# Side-chain replacements in a minibinder against colicin immunity protein

The target is colicin immunity protein from Escherichia: MEQVNKFTDMIASFILTFRSTDDFDNELISTLYKTLEDIQILYCDTNVIDKEIAYGLFVLHDNLRGAILSWTNEDKILISEISSRIDRYIEKIFLS

The starting minibinder had this sequence: SKQVKEAIKVVKELFSEFSKKASPKKRKRMEEIYKRFEEFKKENPNPNLLQVLQFSIELFDIFESKLD

Co-folded model of the target and the binder:
């Protein structure tokens, strides 16, 4: 439960900061990646995932896809790289 | 929770700031979103943090759109 709350807080903080500043905070991005790695380890070798974790992953993916569709060319390249890497984490969380 | 209360405050702040700056068409859409947010709060006294966040995201989407 504490891990679920920490995850939910991280997703909320990332998305809000991401939308509020129109800029990329490398420390925040690194922290998000670390959080996703922790979730992947937590759920590795299981066929069960907490509904709140799954919802957070959906919200994260949906918001990054929205940003890719609406941002400028330069930001679009960077956000596409971030989105692709996050998608690989999500695949591992669901399929590993 | 404390994080949910902060997220609710953020929705209110974004609505206030964005509607002051928005065109009439965007403002009407933001008012519709905010009305739905007020109804959501009445129906969900203990909401998930990300449910609340999504209202902020809808306001960002309208504000940043080319809806004008």
């Amino acid at each position: 439960m504490e891990q679920v709350n920490k995850f939910t807080d991280m997703i909320a903080s990332f998305i809000l900061t991401f939308r509020s500043t129109d800029d990329f905070d490398n420390e925040l991005i690194s922290t998000l990646y670390k959080t996703l790695e922790d979730i992947q380890i937590l759920y590795c070798d299981t066929n069960v995932i907490d509904k709140e974790i799954a919802y957070g992953l959906f919200v994260l993916h949906d918001n990054l896809r929205g940003a890719i569709l609406s941002w400028t060319n330069e930001d679009k390249i960077l956000i596409s790289e971030i989105s692709s890497r996050i998608d690989r984490y999500i695949e591992k969380i669901f399929l590993s | 929770s404390k994080q949910v209360k902060e997220a609710i405050k953020v929705v209110k702040e974004l609505f206030s700031e964005f509607s002051k700056k928005a065109s009439p068409k965007k403002r009407k859409r933001m008012e519709e979103i905010y009305k739905r947010f007020e109804e959501f709060k009445k129906e969900n006294p203990n909401p998930n943090l990300l449910q609340v966040l999504q209202f902020s995201i809808e306001l960002f989407d309208i504000f940043e759109s080319k809806l004008d």

Every structure and every effect on affinity described here was predicted by computer, with none measured in an experiment.

Design 1. The replacement E32S was made in the binder's second helix, where E32 had no steady contact with the target. Predicted affinity was essentially unchanged, so the starting sequence remained the working design. S32 did not engage the target either, which probably explains why its size and charge mattered so little.

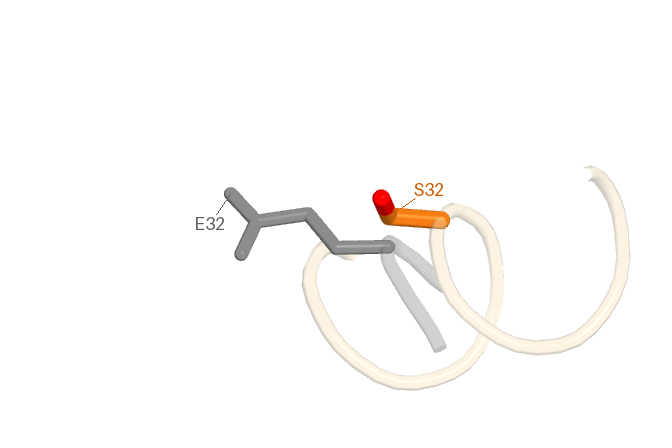
E32S, with the old side chain in gray and the new one in orange; target residues, blue in these close-ups, are too distant to appear here. In every panel, a dashed line is a polar contact in that particular model; the description keeps to bonds found in a majority of the models.

Design 2. Q3, in the binder's first helix, lay against target D9 and was shortened by Q3A. The model showed neither gain nor loss, and the working design kept Q3. Alanine only grazed D9, suggesting that the glutamine's contact had contributed little.

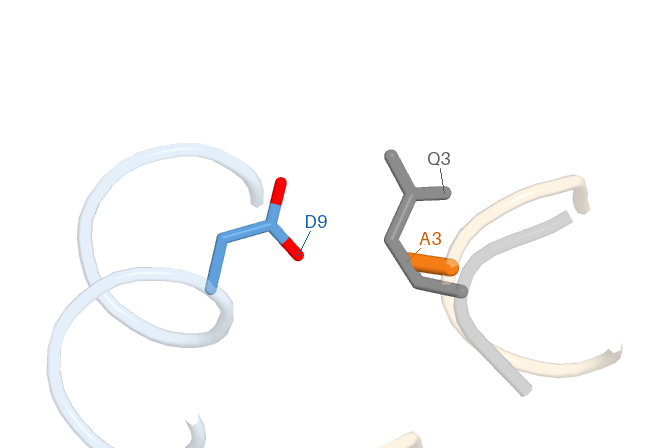
Q3A beside target D9.

Design 3. Q54K altered the binder's third helix, where Q54 rested on target V59 and hydrogen-bonded to target N63. This replacement was expected to enhance affinity, and it entered the working design. K54 gave up those contacts and only brushed target Y55. Elsewhere, binder N48 gained a hydrogen bond to target E52, while binder L50 lost contact with target A12. A positive charge may suit this acidic target, or the binder may have settled more favorably, but the lysine's own contacts did not explain the gain.

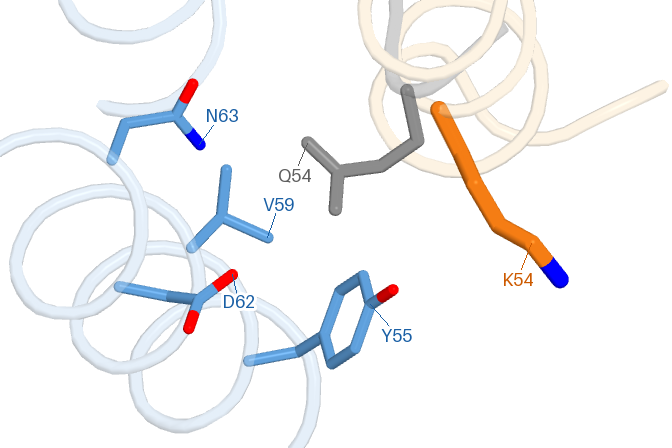
Q54K with target Y55, V59, D62 and N63.

Design 4. I57T put a smaller, polar residue in the third helix, where I57 lay against target I15 and N63. A predicted loss followed, and I57 stayed. Threonine touched and hydrogen-bonded to N63 but no longer reached I15. Binder L53 also picked up target V59, and binder E64 gained contact and a hydrogen bond with target S70. These additions apparently could not make up for the missing nonpolar contact with I15.

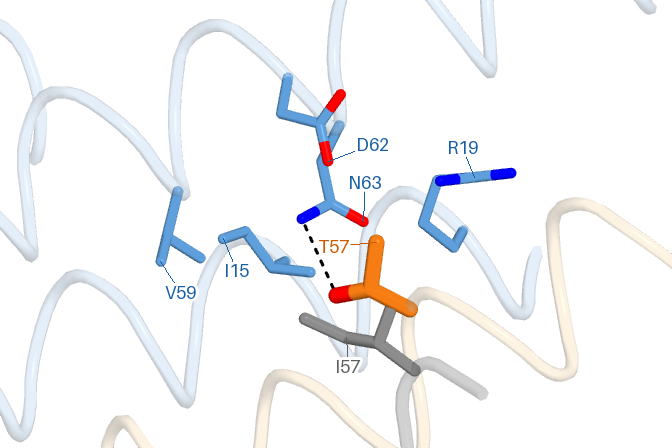
I57T among target I15, R19, V59, D62 and N63.

Design 5. Binder L53, also in the third helix, sat against target A12 and L16 before the replacement L53Q. The change was expected to reduce affinity sharply and was dropped. Glutamine touched target A12 and I15 and hydrogen-bonded to the A12 backbone, but it left L16, and binder I57 lost contact with target N63. Burying an amide costs it favorable interactions with water, and the new bond probably did not repay that cost on such a nonpolar patch.

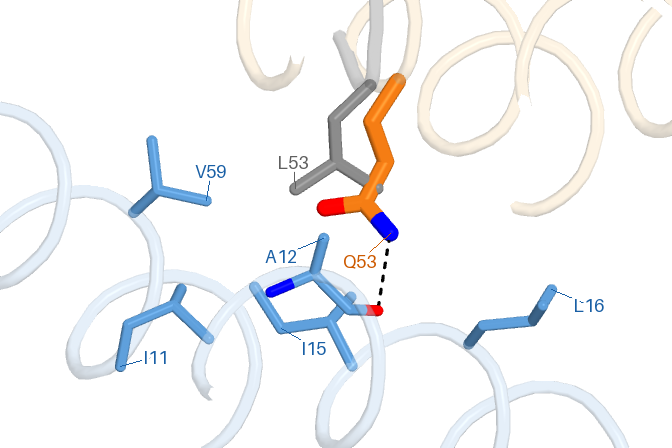
L53Q with target I11, A12, I15, L16 and V59.

Design 6. L53N tried a shorter amide in place of the same leucine and its contacts with target A12 and L16. The predicted loss was again large, and the working design kept L53. Asparagine touched A12 and bonded to its backbone without reaching L16. Binder L50 regained target A12, but binder Q3 and L49 came away from target D9 and T8, respectively. Although close to leucine in size, asparagine seemed a poor substitute for its hydrocarbon surface.

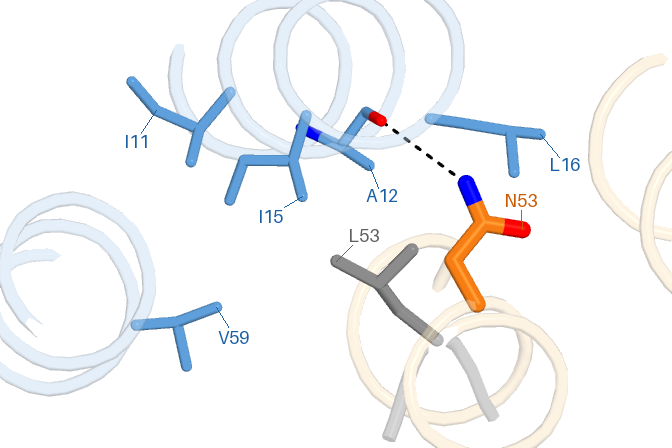
L53N with target I11, A12, I15, L16 and V59.

Design 7. Q3M returned to the first-helix glutamine that touched target D9. It produced a predicted gain and joined K54 in the working design. Methionine kept the contact with D9 and extended to target S13. Its flexible side chain may have helped by lying along more of the target helix than glutamine or alanine did.

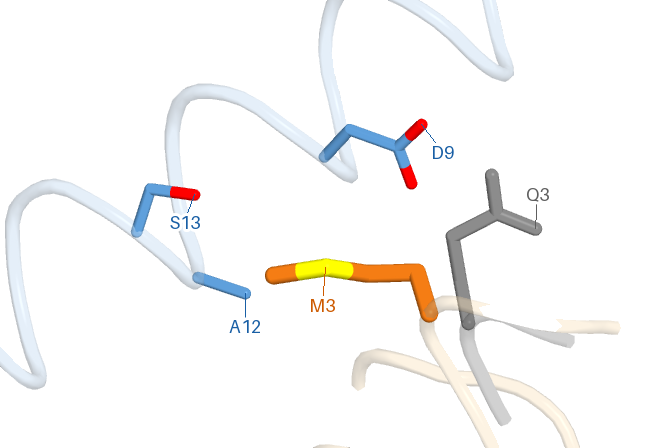
Q3M beside target D9, A12 and S13.

Design 8. I57E introduced a negative charge where binder I57 met target I15 and N63. The result was a large predicted loss, so the replacement was not kept. The model could not place this binder on the target with confidence, leaving no reliable contacts to interpret. A charged group next to nonpolar I15 was a plausible cause, though only on general chemical grounds.

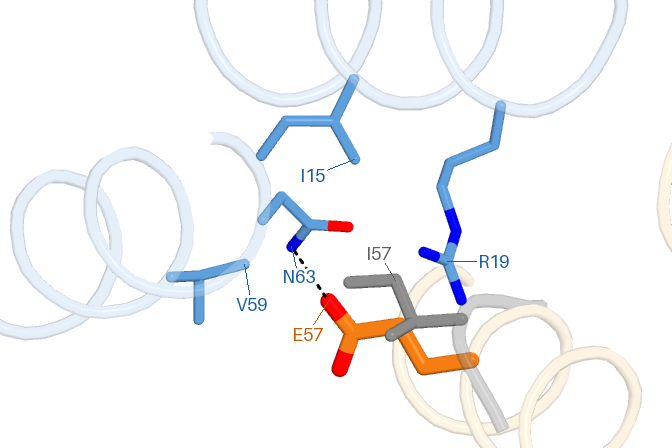
I57E with target I15, R19, V59 and N63.

Design 9. M3N exchanged the binder's new methionine, which touched target D9 and S13, for a short polar residue. Predicted affinity held about level, and M3 remained in the working design. Asparagine no longer reached S13, but it touched D9 and formed a hydrogen bond with it. That bond may have offset the lost contact, so the position did not appear to require a hydrophobic residue.

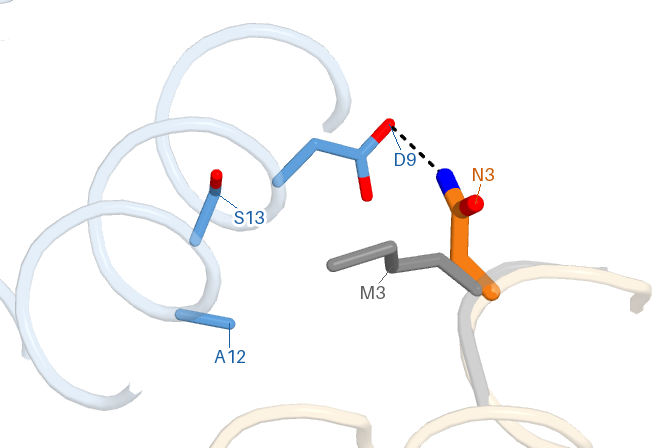
M3N beside target D9, A12 and S13.

Design 10. Near the start of the binder's third helix, L49 covered target T8, D9 and A12. The replacement L49R was expected to reduce affinity and was set aside. Arginine formed a salt bridge with D9 and still touched A12, but it lost T8. An exposed salt bridge competes with water, and here it probably offered less than a compact nonpolar side chain seated against T8.

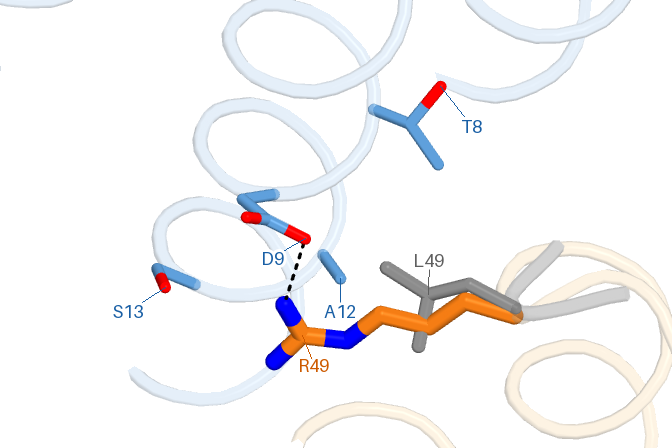
L49R with target T8, D9, A12 and S13.

Design 11. A7T enlarged a first-helix alanine that had no consistent contact with the target. Affinity was predicted to rise, and T7 was carried forward with M3 and K54. Threonine came into light contact with target A12 and L16. Its extra bulk may have filled a little space at the edge of the nonpolar patch, although such faint contacts gave only a tentative explanation.

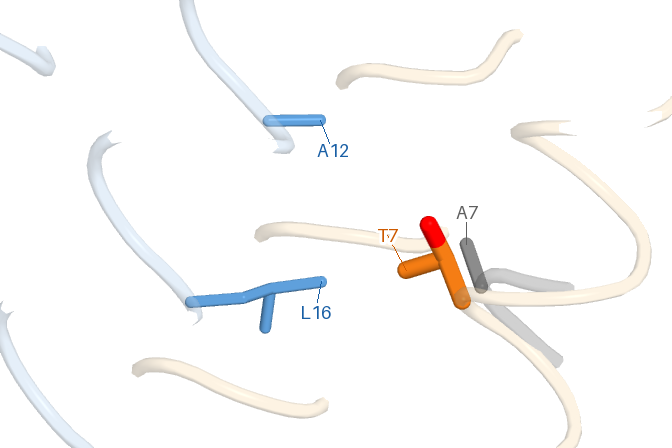
A7T near target A12 and L16.

Design 12. I57E was tried again, now in a working design that carried T7 and in which I57 lay against target I15. It brought a predicted loss, and isoleucine was retained. This time the contacts could be read: glutamate hydrogen-bonded to target N63, lost I15 and sat close to the like charge of target D62. Repulsion may have added to the penalty, but the feature shared with I57T was that a bond to N63 had replaced packing on I15.

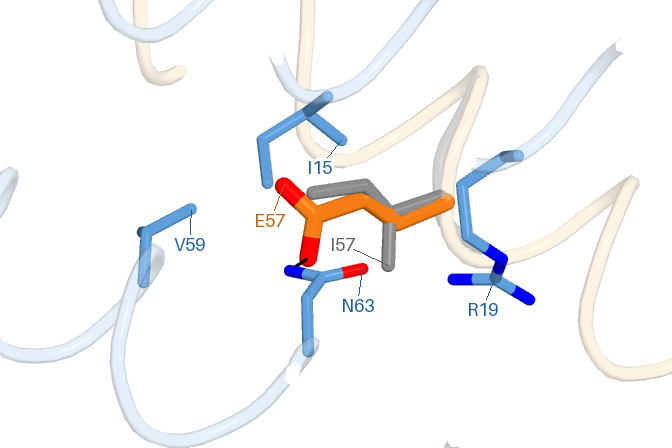
I57E in the T7-containing binder, with target I15, R19, V59 and N63.

Design 13. L49F placed an aromatic ring where binder L49 touched target T8, D9 and A12. Predicted affinity fell steeply, and the working design stayed as it was. No dependable binding arrangement emerged, so contacts could not explain the result. The rigid ring may have been too bulky for this site, which would mean that nonpolar character alone was not enough.

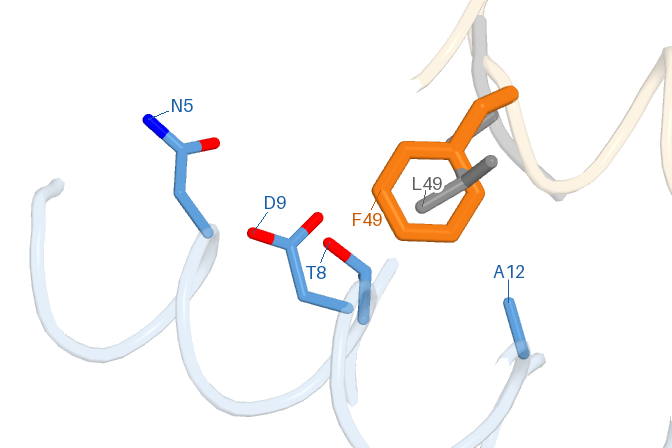
L49F with target N5, T8, D9 and A12.

Design 14. Toward the end of the third helix, binder E64 formed a salt bridge with target R19. E64F was expected to reduce affinity greatly and was not adopted. The ring made only glancing contact with target R19 and S70. Binder L50, L53 and K54 gained contacts with target G56, I11 and V59, respectively, while binder L49 lost target D9. Removing a polar partner for R19 was the likely problem, and the scattered changes suggested that the binder had also shifted.

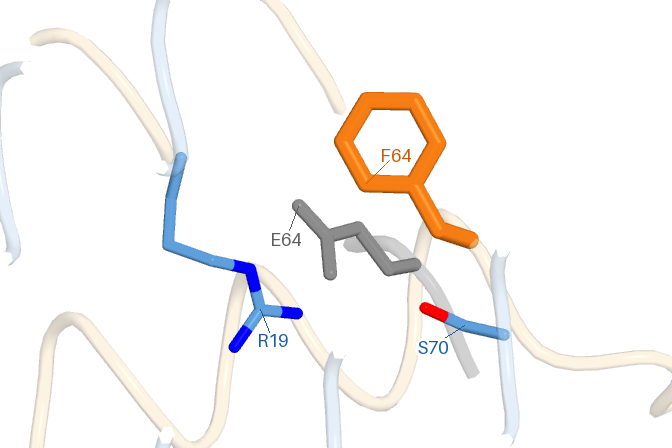
E64F near target R19 and S70.

Design 15. K20P put proline into the binder's first helix, at a lysine with no lasting target contact. No appreciable change in affinity was predicted, and K20 was kept. P20 likewise stayed clear of the target. Proline often disrupts helices, but any local effect here apparently did not reach the binding face.

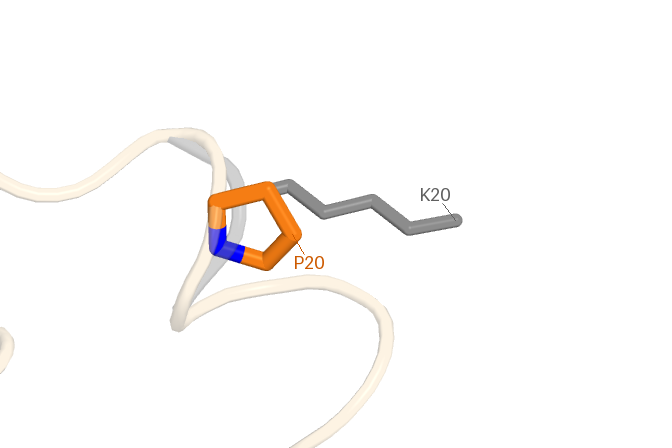
K20P, with no target residue close enough to be drawn.

Design 16. L49V shortened the binder leucine that spanned target T8, D9 and A12. The predicted effect was neutral, leaving L49 in the working design. Valine kept only the contact with T8, while neighboring binder L50 gained target I11. Taken with the arginine and phenylalanine results, this suggested that a modest aliphatic side chain on T8 was sufficient, perhaps with some compensation from L50.

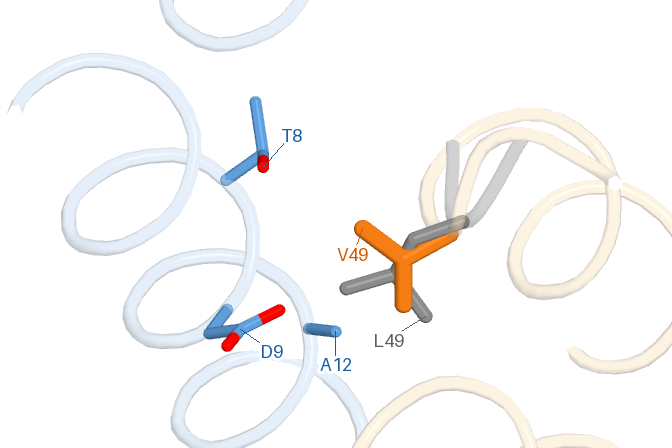
L49V with target T8, D9 and A12.

Design 17. E64Q removed the charge from the binder glutamate paired with target R19. Affinity was expected to stay about the same, and the working design retained E64. Glutamine hydrogen-bonded to both the side chain and the backbone of R19, and binder I57 regained contact with target N63. In light of E64F, the position seemed to need a polar partner for R19, though not necessarily a charged one.

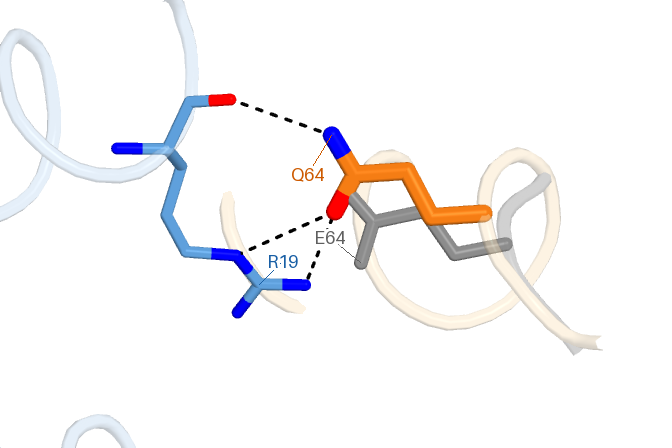
Target R19 beside the E64Q replacement.

Design 18. L53V placed a smaller nonpolar residue where binder L53 now touched target A12, I15 and L16. The outcome was a large predicted loss, and L53 stayed. Valine reached only A12, and binder V10 also lost target L16. New contacts from binder L50, K54 and I57 to target I11, Y55 and N63, respectively, did not compensate. Like glutamine and asparagine, valine failed to cover L16, suggesting that leucine's reach and shape mattered as well as its hydrophobicity.

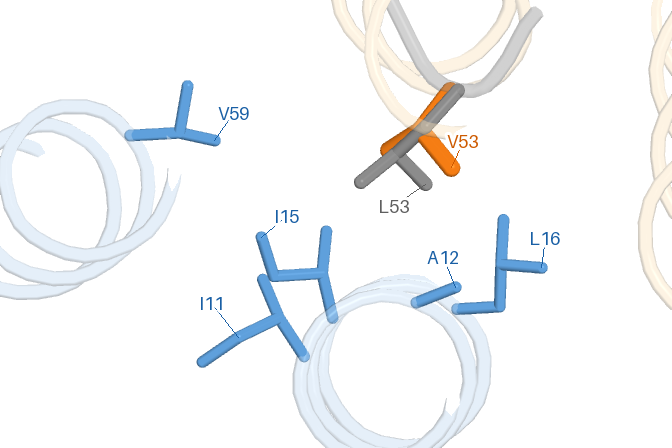
L53V with target I11, A12, I15, L16 and V59.

The best design overall was design 11, which carried Q3M+A7T+Q54K and showed a large predicted gain over the start, with a confidently modelled interface.

Its sequence was: SKMVKETIKVVKELFSEFSKKASPKKRKRMEEIYKRFEEFKKENPNPNLLQVLKFSIELFDIFESKLD

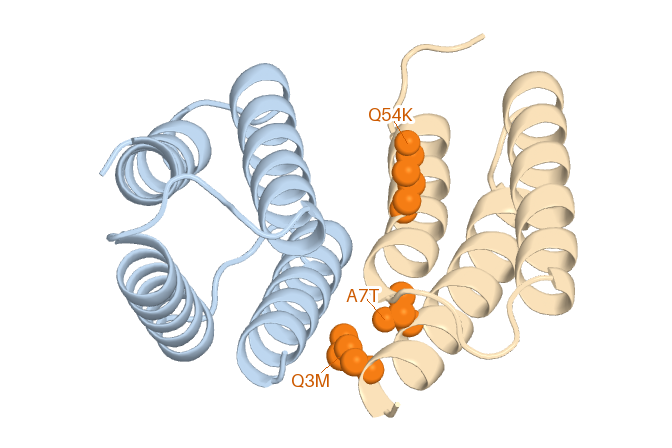
The final complex, with the target in pale blue, the binder in pale orange and the side chains of Q3M+A7T+Q54K as orange spheres.

Against this target, the predictions favored a nonpolar center supplied mainly by the binder's third helix. Leucine at binder position 53 covered target A12, I15 and L16, and isoleucine at 57 covered I15. Position 49 favored a modest aliphatic residue, leucine or valine, against target T8. Binder V10 on target L16, L50 on target T8 and Y55, and F60 on target R19 and S20 completed the packing, although these were never varied.

Polar contacts flanked this center. Target R19 formed salt bridges with binder D61 and E64, and glutamine served about as well at 64. At the other end, binder N48 hydrogen-bonded to target E52. The predicted gains came at the margins, from methionine at binder position 3 (where asparagine did about as well), threonine at 7 and lysine at 54, the last two without substantial contacts of their own.

The predictions disfavored polar or shorter residues at binder position 53, polar or acidic ones at 57, arginine or phenylalanine at 49, and phenylalanine at 64. At positions 49, 53 and 57, a new hydrogen bond or salt bridge never made up for the loss of a well-fitted nonpolar side chain.